Antibody side-chain swaps against a DUF6504 domain-containing protein

The target, a DUF6504 domain-containing protein from Candidatus Hakubella thermalkaliphila: MSKLYHEPIEVEFTKDGFRSFRWRGNYYRIQRVCGLWRERHGWWAQEGEVERLHLRVEAHNQGIYDLYRDRTKGRWYLERIWD

The starting antibody Fv, numbered sequentially along each chain: VH: DVQLQESGPSLVKPSQTLSLTCSVTGDSDIFDPWSWIRKFPGNRLEYMGYVFLSSITFYNPSLKSRISITRDTSKNQYYLDLNSVTTEDTATYYCANSLLDYWGQGTLVTVSA VL: DIVLTQSPATLSVTPGNSVSLSCRASQSVGSNLHWYQQKSHESPRLLIKYASTRHSGIPSRFSGSGSGTDFTLSINSVETEDFGMYFCQQSSTQLWTFGGGTKLEIK

Predicted starting complex, target first:
Amino acid sequence: MSKLYHEPIEVEFTKDGFRSFRWRGNYYRIQRVCGLWRERHGWWAQEGEVERLHLRVEAHNQGIYDLYRDRTKGRWYLERIWD
Amino acid sequence: DVQLQESGPSLVKPSQTLSLTCSVTGDSDIFDPWSWIRKFPGNRLEYMGYVFLSSITFYNPSLKSRISITRDTSKNQYYLDLNSVTTEDTATYYCANSLLDYWGQGTLVTVSA
Amino acid sequence: DIVLTQSPATLSVTPGNSVSLSCRASQSVGSNLHWYQQKSHESPRLLIKYASTRHSGIPSRFSGSGSGTDFTLSINSVETEDFGMYFCQQSSTQLWTFGGGTKLEIK
Repeated sequence: MSKLYHEPIEVEFTKDGFRSFRWRGNYYRIQRVCGLWRERHGWWAQEGEVERLHLRVEAHNQGIYDLYRDRTKGRWYLERIWD
Repeated sequence: DVQLQESGPSLVKPSQTLSLTCSVTGDSDIFDPWSWIRKFPGNRLEYMGYVFLSSITFYNPSLKSRISITRDTSKNQYYLDLNSVTTEDTATYYCANSLLDYWGQGTLVTVSA
Repeated sequence: DIVLTQSPATLSVTPGNSVSLSCRASQSVGSNLHWYQQKSHESPRLLIKYASTRHSGIPSRFSGSGSGTDFTLSINSVETEDFGMYFCQQSSTQLWTFGGGTKLEIK
């Protein structure tokens, strides 16, 4: 089961990779990146088609989170939380 | 656009480490993964893995204990190291950028005694 | 691992005729299925991304269709430069996999 969001997050990268993200005031330390993929987005929208870079991460709390980056603005979002 | 070129030895002896370099020119997104793929005799393609940013990696489980993919951002180069090779590692090796939109020309590596 | 099974293994065609190449996935990949062409002595070239979207610069005689587990690459009016290997590739899981390929050759 999963819950969908699409809300902006603040991300922290270090020289060693993706350290953490913050969502709704909560801090999520990334333990590992479980997956990386692209998906086509906005082919149906007036703004035109863009590709998103998606990441599935496991956080310190053992939670699984799907995040994505909008290549146009360079912003990061929380897409999905998995149970 | 991005241009990729593989380089390294064409012949490696069994039990040695196969080391290849991917040299990259042109514009690339820092959030694009850098991949290695190989094509065996008989036209079978195998995804080997990627490096993303400076240290986030994924390796094909069939290669996990033998493979290392690294980058040198100052030289715009990406590296493949494959340890303890056997003749079954004979293949054409490709580097690719992004999610396989851009490929290098490939380099044939033969593992033979 | 997601296994992609391509058929036929070899397809012989007279230039000017149309063909369809099949790729079947062992589990659903949604629309995360891509097609590549590889001619002799060349690197793979992306033709179709996300099942049906032609990559930039690809002639309109190439088209893709399907979703889930069944995918088709169609080549309308095959030209002599189209002969070579065709591979499907899925990106729905972290371990990307390729099909075994279809060789398109002159009849």

Every structure and effect on binding described here comes from computation, not experiment.

The first design combines VH S55P, VH I56P and VL Y50N. VH Ser55 hydrogen-bonds to the target's Asp16 backbone, VH Ile56 contacts its Gly17, Phe18 and Val33, and VL Tyr50 lies along its Arg38 to Arg40, bonding to the Arg38 backbone. These swaps may render the binder less potent than the starting Fv, which remains the current lead. No reliable bound structure emerges, but consecutive prolines could distort CDR-H2.

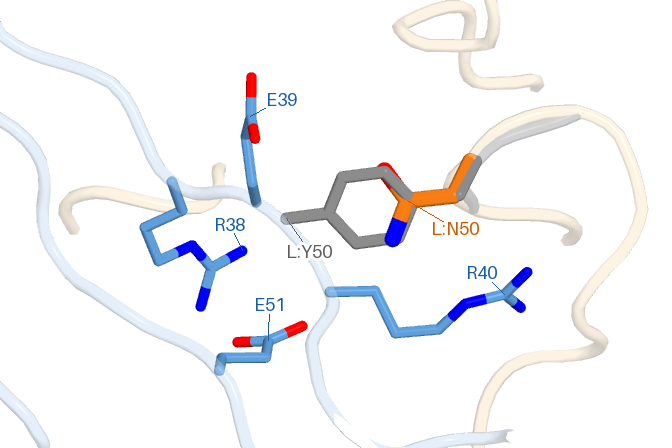
VL Y50N overlaid on the earlier pose near target Arg38 to Arg40, with the old side chain gray, the new orange and target residues blue. Each close-up shows one of several predicted models, with close polar atoms joined by dashes; a bond that most other predictions lack is treated as absent in the text.

Next come VH D29N, P33Y and S54A. VH Asp29 forms salt bridges with target Arg69 and Arg71, VH Pro33 rests on target Leu36, and VH Ser54 hydrogen-bonds to the target's Lys15 backbone. When these swaps are introduced, predicted binding is weakened. The pose is uncertain, though losing a charge and a hydroxyl may cost polar contacts.

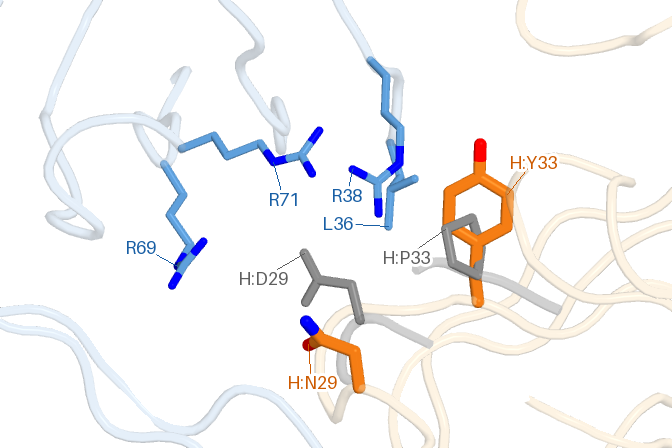
VH P33Y and D29N with target Leu36, Arg38, Arg69 and Arg71.

The third design tries VH D29L, VH S98T and VL Y50F, revisiting two positions and altering the serine that hydrogen-bonds to target Arg38. Judged against the current lead, it confers diminished binding in the model. Its placement is unresolved, although leucine cannot reproduce the aspartate's salt bridges.

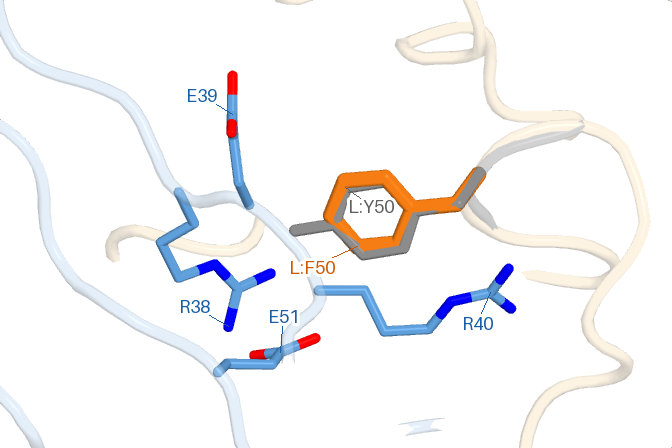
VL Y50F overlaid on the earlier pose near target Arg38 to Arg40.

VH D32L, VH Y50D and VL Y50V replace an aspartate paired with target Arg71, a tyrosine against target Leu36 and the tyrosine along target Arg38 to Arg40. The expected effect on affinity is detrimental. There is no dependable structure, but a carboxylate plausibly makes a poor neighbor for the greasy leucine.

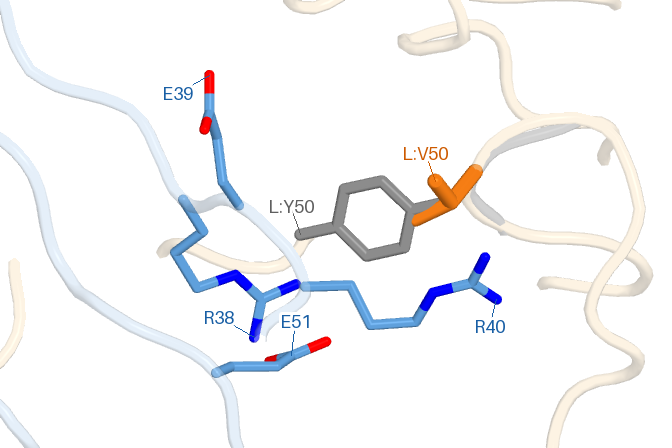
VL Y50V overlaid on the earlier pose near target Arg38 to Arg40.

VH D32F, VH S54D and VL Y50A change the residues that contact target Arg71, Lys15 and Arg38 to Arg40, respectively. They may leave the binder less potent than the current lead. The new contacts are unclear, though the forfeited salt bridge could again contribute.

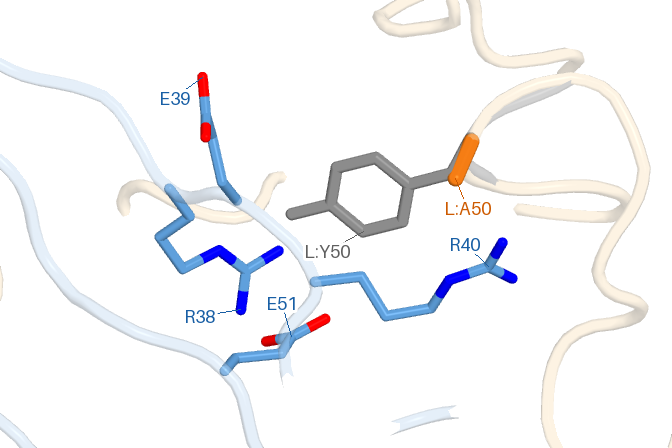
VL Y50A overlaid on the earlier pose near target Arg38 to Arg40.

VH L53I and L99F alter leucines resting on target Phe13 and Arg38, while VL Y50L revisits the tyrosine along Arg38 to Arg40. With these swaps, predicted binding is essentially unchanged, and the current lead stays. No trustworthy pose explains this, but it cautions against blaming the earlier losses on VL Tyr50 alone.

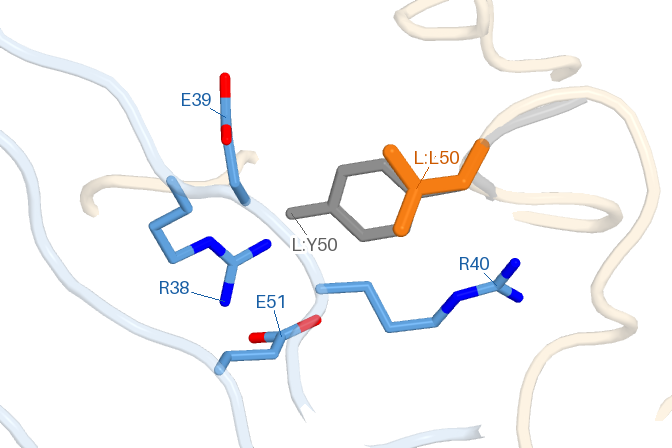
VL Y50L overlaid on the earlier pose near target Arg38 to Arg40.

The seventh design joins VH Y50I, at the tyrosine against target Leu36, with VL S91N and S92R, at CDR-L3 serines lacking steady contacts. Judged against the current lead, it confers greatly improved predicted binding, and all three swaps are carried forward. The new residues only graze the target: VH Ile50 at Leu36, VL Asn91 at Trp37 and Arg38, and VL Arg92 at Trp37. However, VH Phe52 now reaches target Trp76, and VH Phe58 settles on target Cys34 and Gly35. A smaller, nonpolar residue at VH 50 may let these rings seat better, though no swap is tested alone.

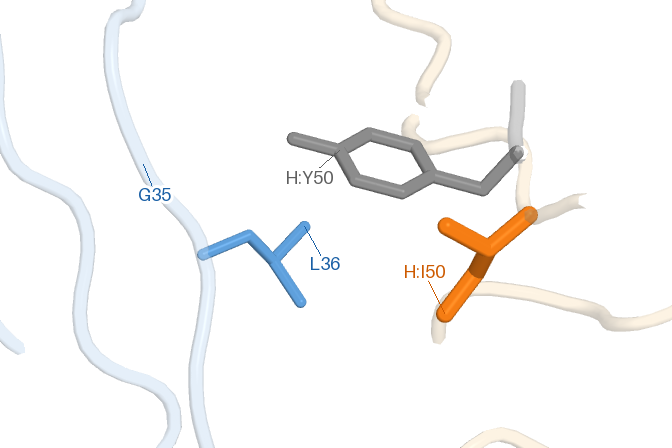
VH Y50I with target Gly35 and Leu36.

VH D29E, VH L53S and VL K49W follow. In the current lead, VH Asp29 pairs with target Arg69, VH Leu53 covers target Phe13 and Gly17, and the framework residue VL Lys49 brushes target Arg40 and Glu49. The modelled effect on affinity is strongly detrimental. The pose is unreliable, but serine may leave the phenylalanine poorly covered, and tryptophan may crowd the framework.

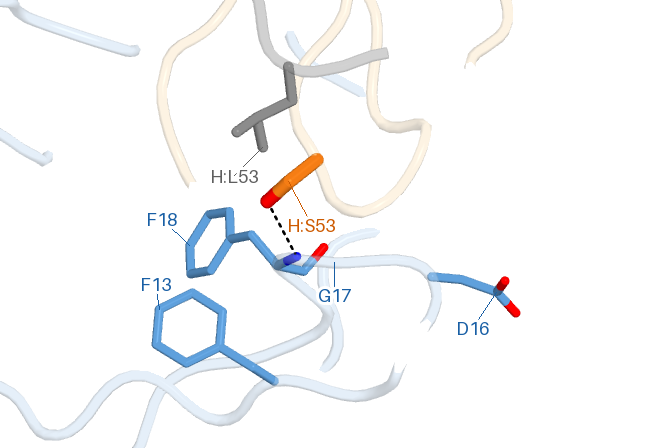
VH L53S with target Phe13 and Asp16 to Phe18.

VH F52L, S55Y and F58V all fall in CDR-H2. VH Phe52 contacts target Phe13, Leu36, Leu53, Leu55 and Trp76, VH Ser55 bonds to the target's Asp16 backbone, and VH Phe58 spans target Cys34 to Leu36. The swaps may render the binder far less potent. VH Leu52 retains only target Leu53 and Leu55, VH Val58 just skims target Leu36, and VH Tyr55 leans on target Asp16 without the hydrogen bond. Despite some new packing by VH Ile50 and Ser54, the smaller side chains probably cover too little hydrophobic surface.

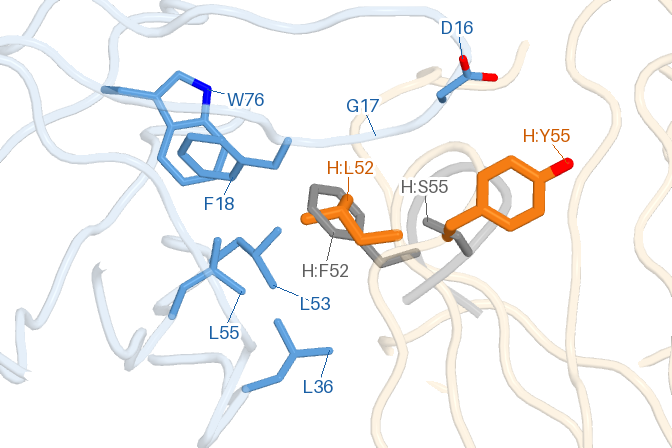
VH F52L and S55Y with target Asp16, Leu36, Leu53, Leu55 and Trp76.

The tenth design carries VH P33L, VH S98D and VL T93I. The proline sits on target Leu36 and Leu53, the serine hydrogen-bonds to target Arg38, and the threonine has no consistent partner. When these swaps enter, predicted binding is improved, making this the current lead. VH Asp98 forms a salt bridge with target Arg38, a plausible source of the gain, while VH Leu33 keeps the proline's partners and VL Ile93 finds none. CDR-H1 also shifts: VH Asp32 takes over target Arg69 from VH Asp29, VH Phe31 loses packing, and the VH Ile30 backbone bonds to target Thr72.

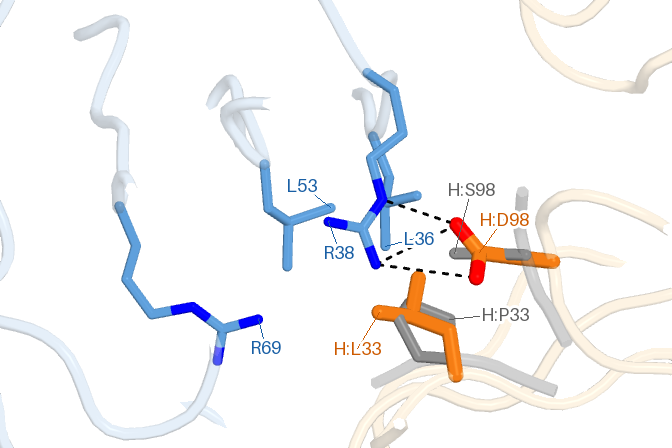
VH P33L and S98D with target Leu36, Arg38, Leu53 and Arg69.

VH L33I, S55W and D98G alter the leucine on target Leu36 and Leu53, the serine now bonded to the target's Lys15 and Gly17 backbone, and the aspartate paired with target Arg38. Against the current lead, they confer sharply diminished computed binding. No convincing complex results, but glycine cannot form the salt bridge, and tryptophan may be too bulky beside the target's backbone.

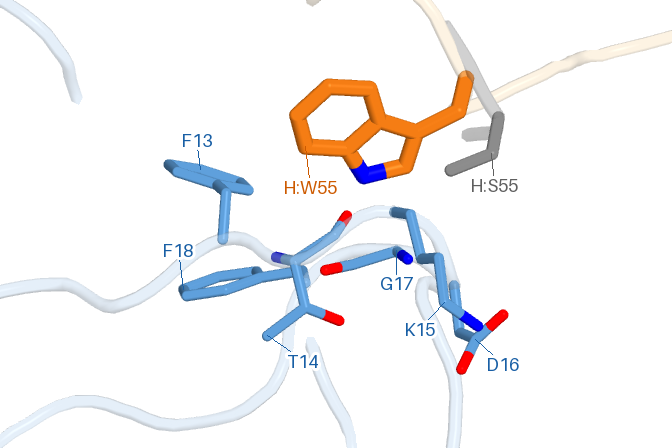
VH S55W with target Phe13 to Phe18.

Next are VH L33Q, VH I56F and VL N91M. VH Leu33 contacts target Leu36 and Leu53, VH Ile56 nestles among target Phe13, Gly17, Phe18 and Val33, and VL Asn91 grazes target Trp37 and Arg38. The expected effect on affinity is strongly detrimental. VH Gln33 and VL Met91 both hydrogen-bond to target Arg38, but the glutamine abandons the two leucines. VH Phe56 trades target Gly17 for Leu55, which VH Phe52 loses. The new bonds apparently cannot repay the disturbed hydrophobic packing.

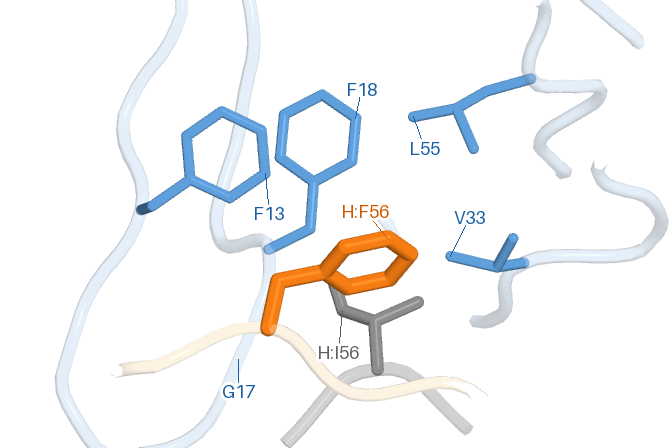
VH I56F with target Phe13, Gly17, Phe18, Val33 and Leu55.

The thirteenth design tries VH I30R, VH S54T and VL L95N. The isoleucine's backbone bonds to target Thr72, the serine by now only brushes target Lys15, and the leucine makes no lasting contact. These swaps may render the binder more potent, and the design becomes the current lead. VH Arg30 keeps the backbone bond, VL Asn95 has no steady partner, and VH Thr54 hydrogen-bonds to the target's Lys15 backbone. Threonine's branching may hold its hydroxyl in place, though its share of the gain is unknown.

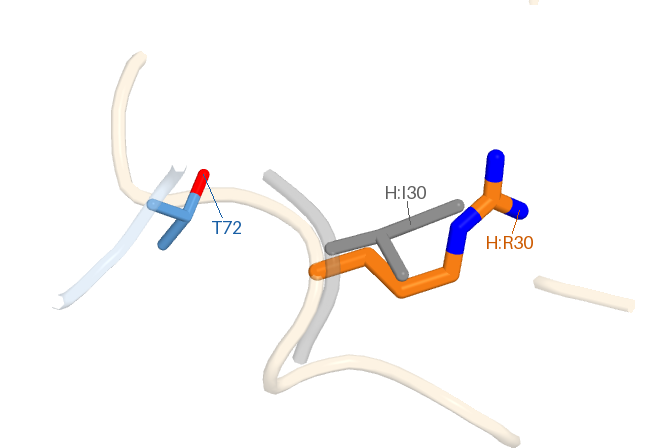
VH I30R with target Thr72.

VH R30W, L53V and F58W replace the residues at target Thr72, Phe13 and Val33 to Leu36, respectively. When they are introduced, predicted binding is greatly weakened. VH Val53 still meets target Phe13, but VH Trp30 loses the Thr72 bond, VH Trp58 loses target Cys34, and VH Ser55 lets go of target Lys15. The large rings may nudge both loops out of position.

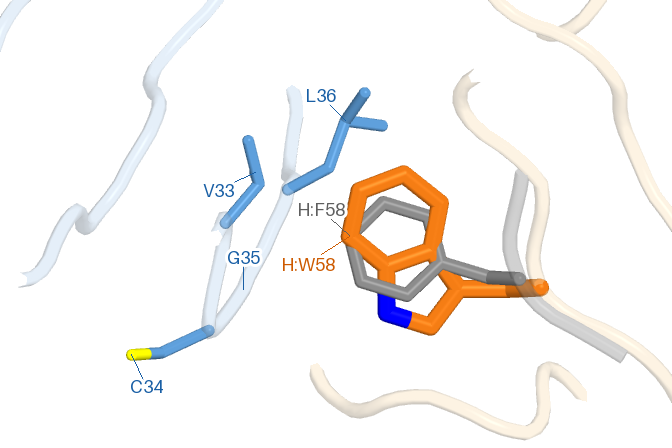
VH F58W with target Val33 to Leu36.

VH L33R, F52I and L53V change three residues that together cover target Phe13, Leu36, Leu53, Leu55 and Trp76. Judged against the current lead, they confer much poorer modelled binding. The geometry is uncertain, but adding a charge and removing a ring would both be expected to suit this hydrophobic patch badly.

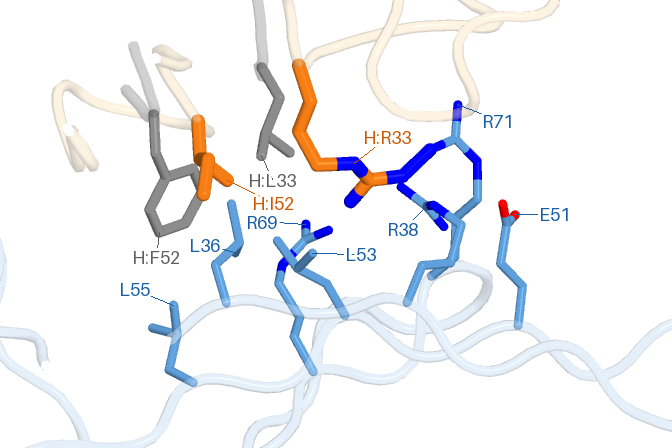
VH F52I and L33R with target Leu36, Arg38, Leu53 and Leu55.

In VH D32Y, VH T54Y and VL Y50N, the aspartate pairs with target Arg69, the threonine bonds to target Lys15, and the original tyrosine rests on target Arg40 and Glu51, hydrogen-bonding to the latter. The predicted effect on affinity is strongly detrimental. No credible pose is found, though disturbing three polar anchors at once is a likely cause.

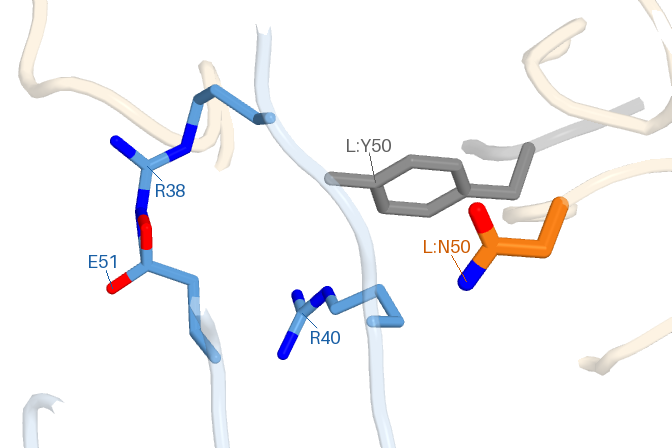
VL Y50N with target Arg38, Arg40 and Glu51.

The thirteenth design is the best overall, with a confidently modelled interface and far better predicted binding than the start. It carries VH I30R, P33L, Y50I, S54T and S98D, plus VL S91N, S92R, T93I and L95N.

Its sequence: VH: DVQLQESGPSLVKPSQTLSLTCSVTGDSDRFDLWSWIRKFPGNRLEYMGIVFLTSITFYNPSLKSRISITRDTSKNQYYLDLNSVTTEDTATYYCANDLLDYWGQGTLVTVSA VL: DIVLTQSPATLSVTPGNSVSLSCRASQSVGSNLHWYQQKSHESPRLLIKYASTRHSGIPSRFSGSGSGTDFTLSINSVETEDFGMYFCQQNRIQNWTFGGGTKLEIK

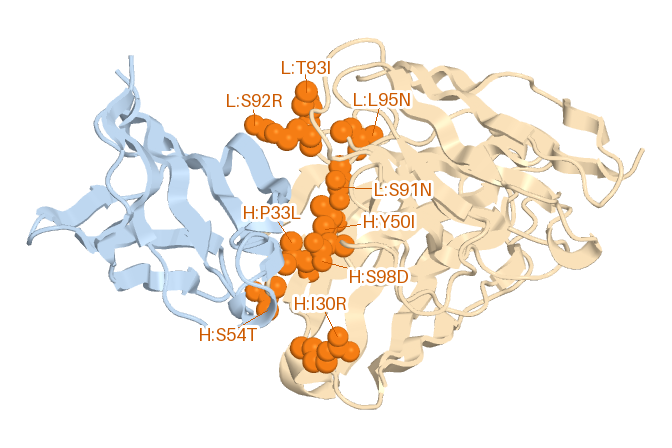
The final complex, with the target pale blue, the binder pale orange and side chains that differ from the start as orange spheres.

The predictions favor a hydrophobic center: phenylalanines at VH 52 and 58 and aliphatic residues at VH 33, 53 and 56, covering the target's Phe13, Phe18, Val33 to Leu36, Leu53, Leu55 and Trp76, with isoleucine nearby at VH 50. Around it, they favor aspartates at VH 29, 32 and 98 facing target Lys73, Arg69 and Arg38, and small hydroxyl residues at VH 54 and 55 for the target's Lys15 and Gly17 backbone. VL Lys49, Tyr50 and Thr53 engage target Glu51 and Arg40, although the tyrosine may be replaceable. Because every swap came with others, the warnings are tentative: avoid shrinking the two phenylalanines, putting polar residues on the hydrophobic patch, removing those aspartates, or forcing bulky rings or prolines into VH 54 to 56.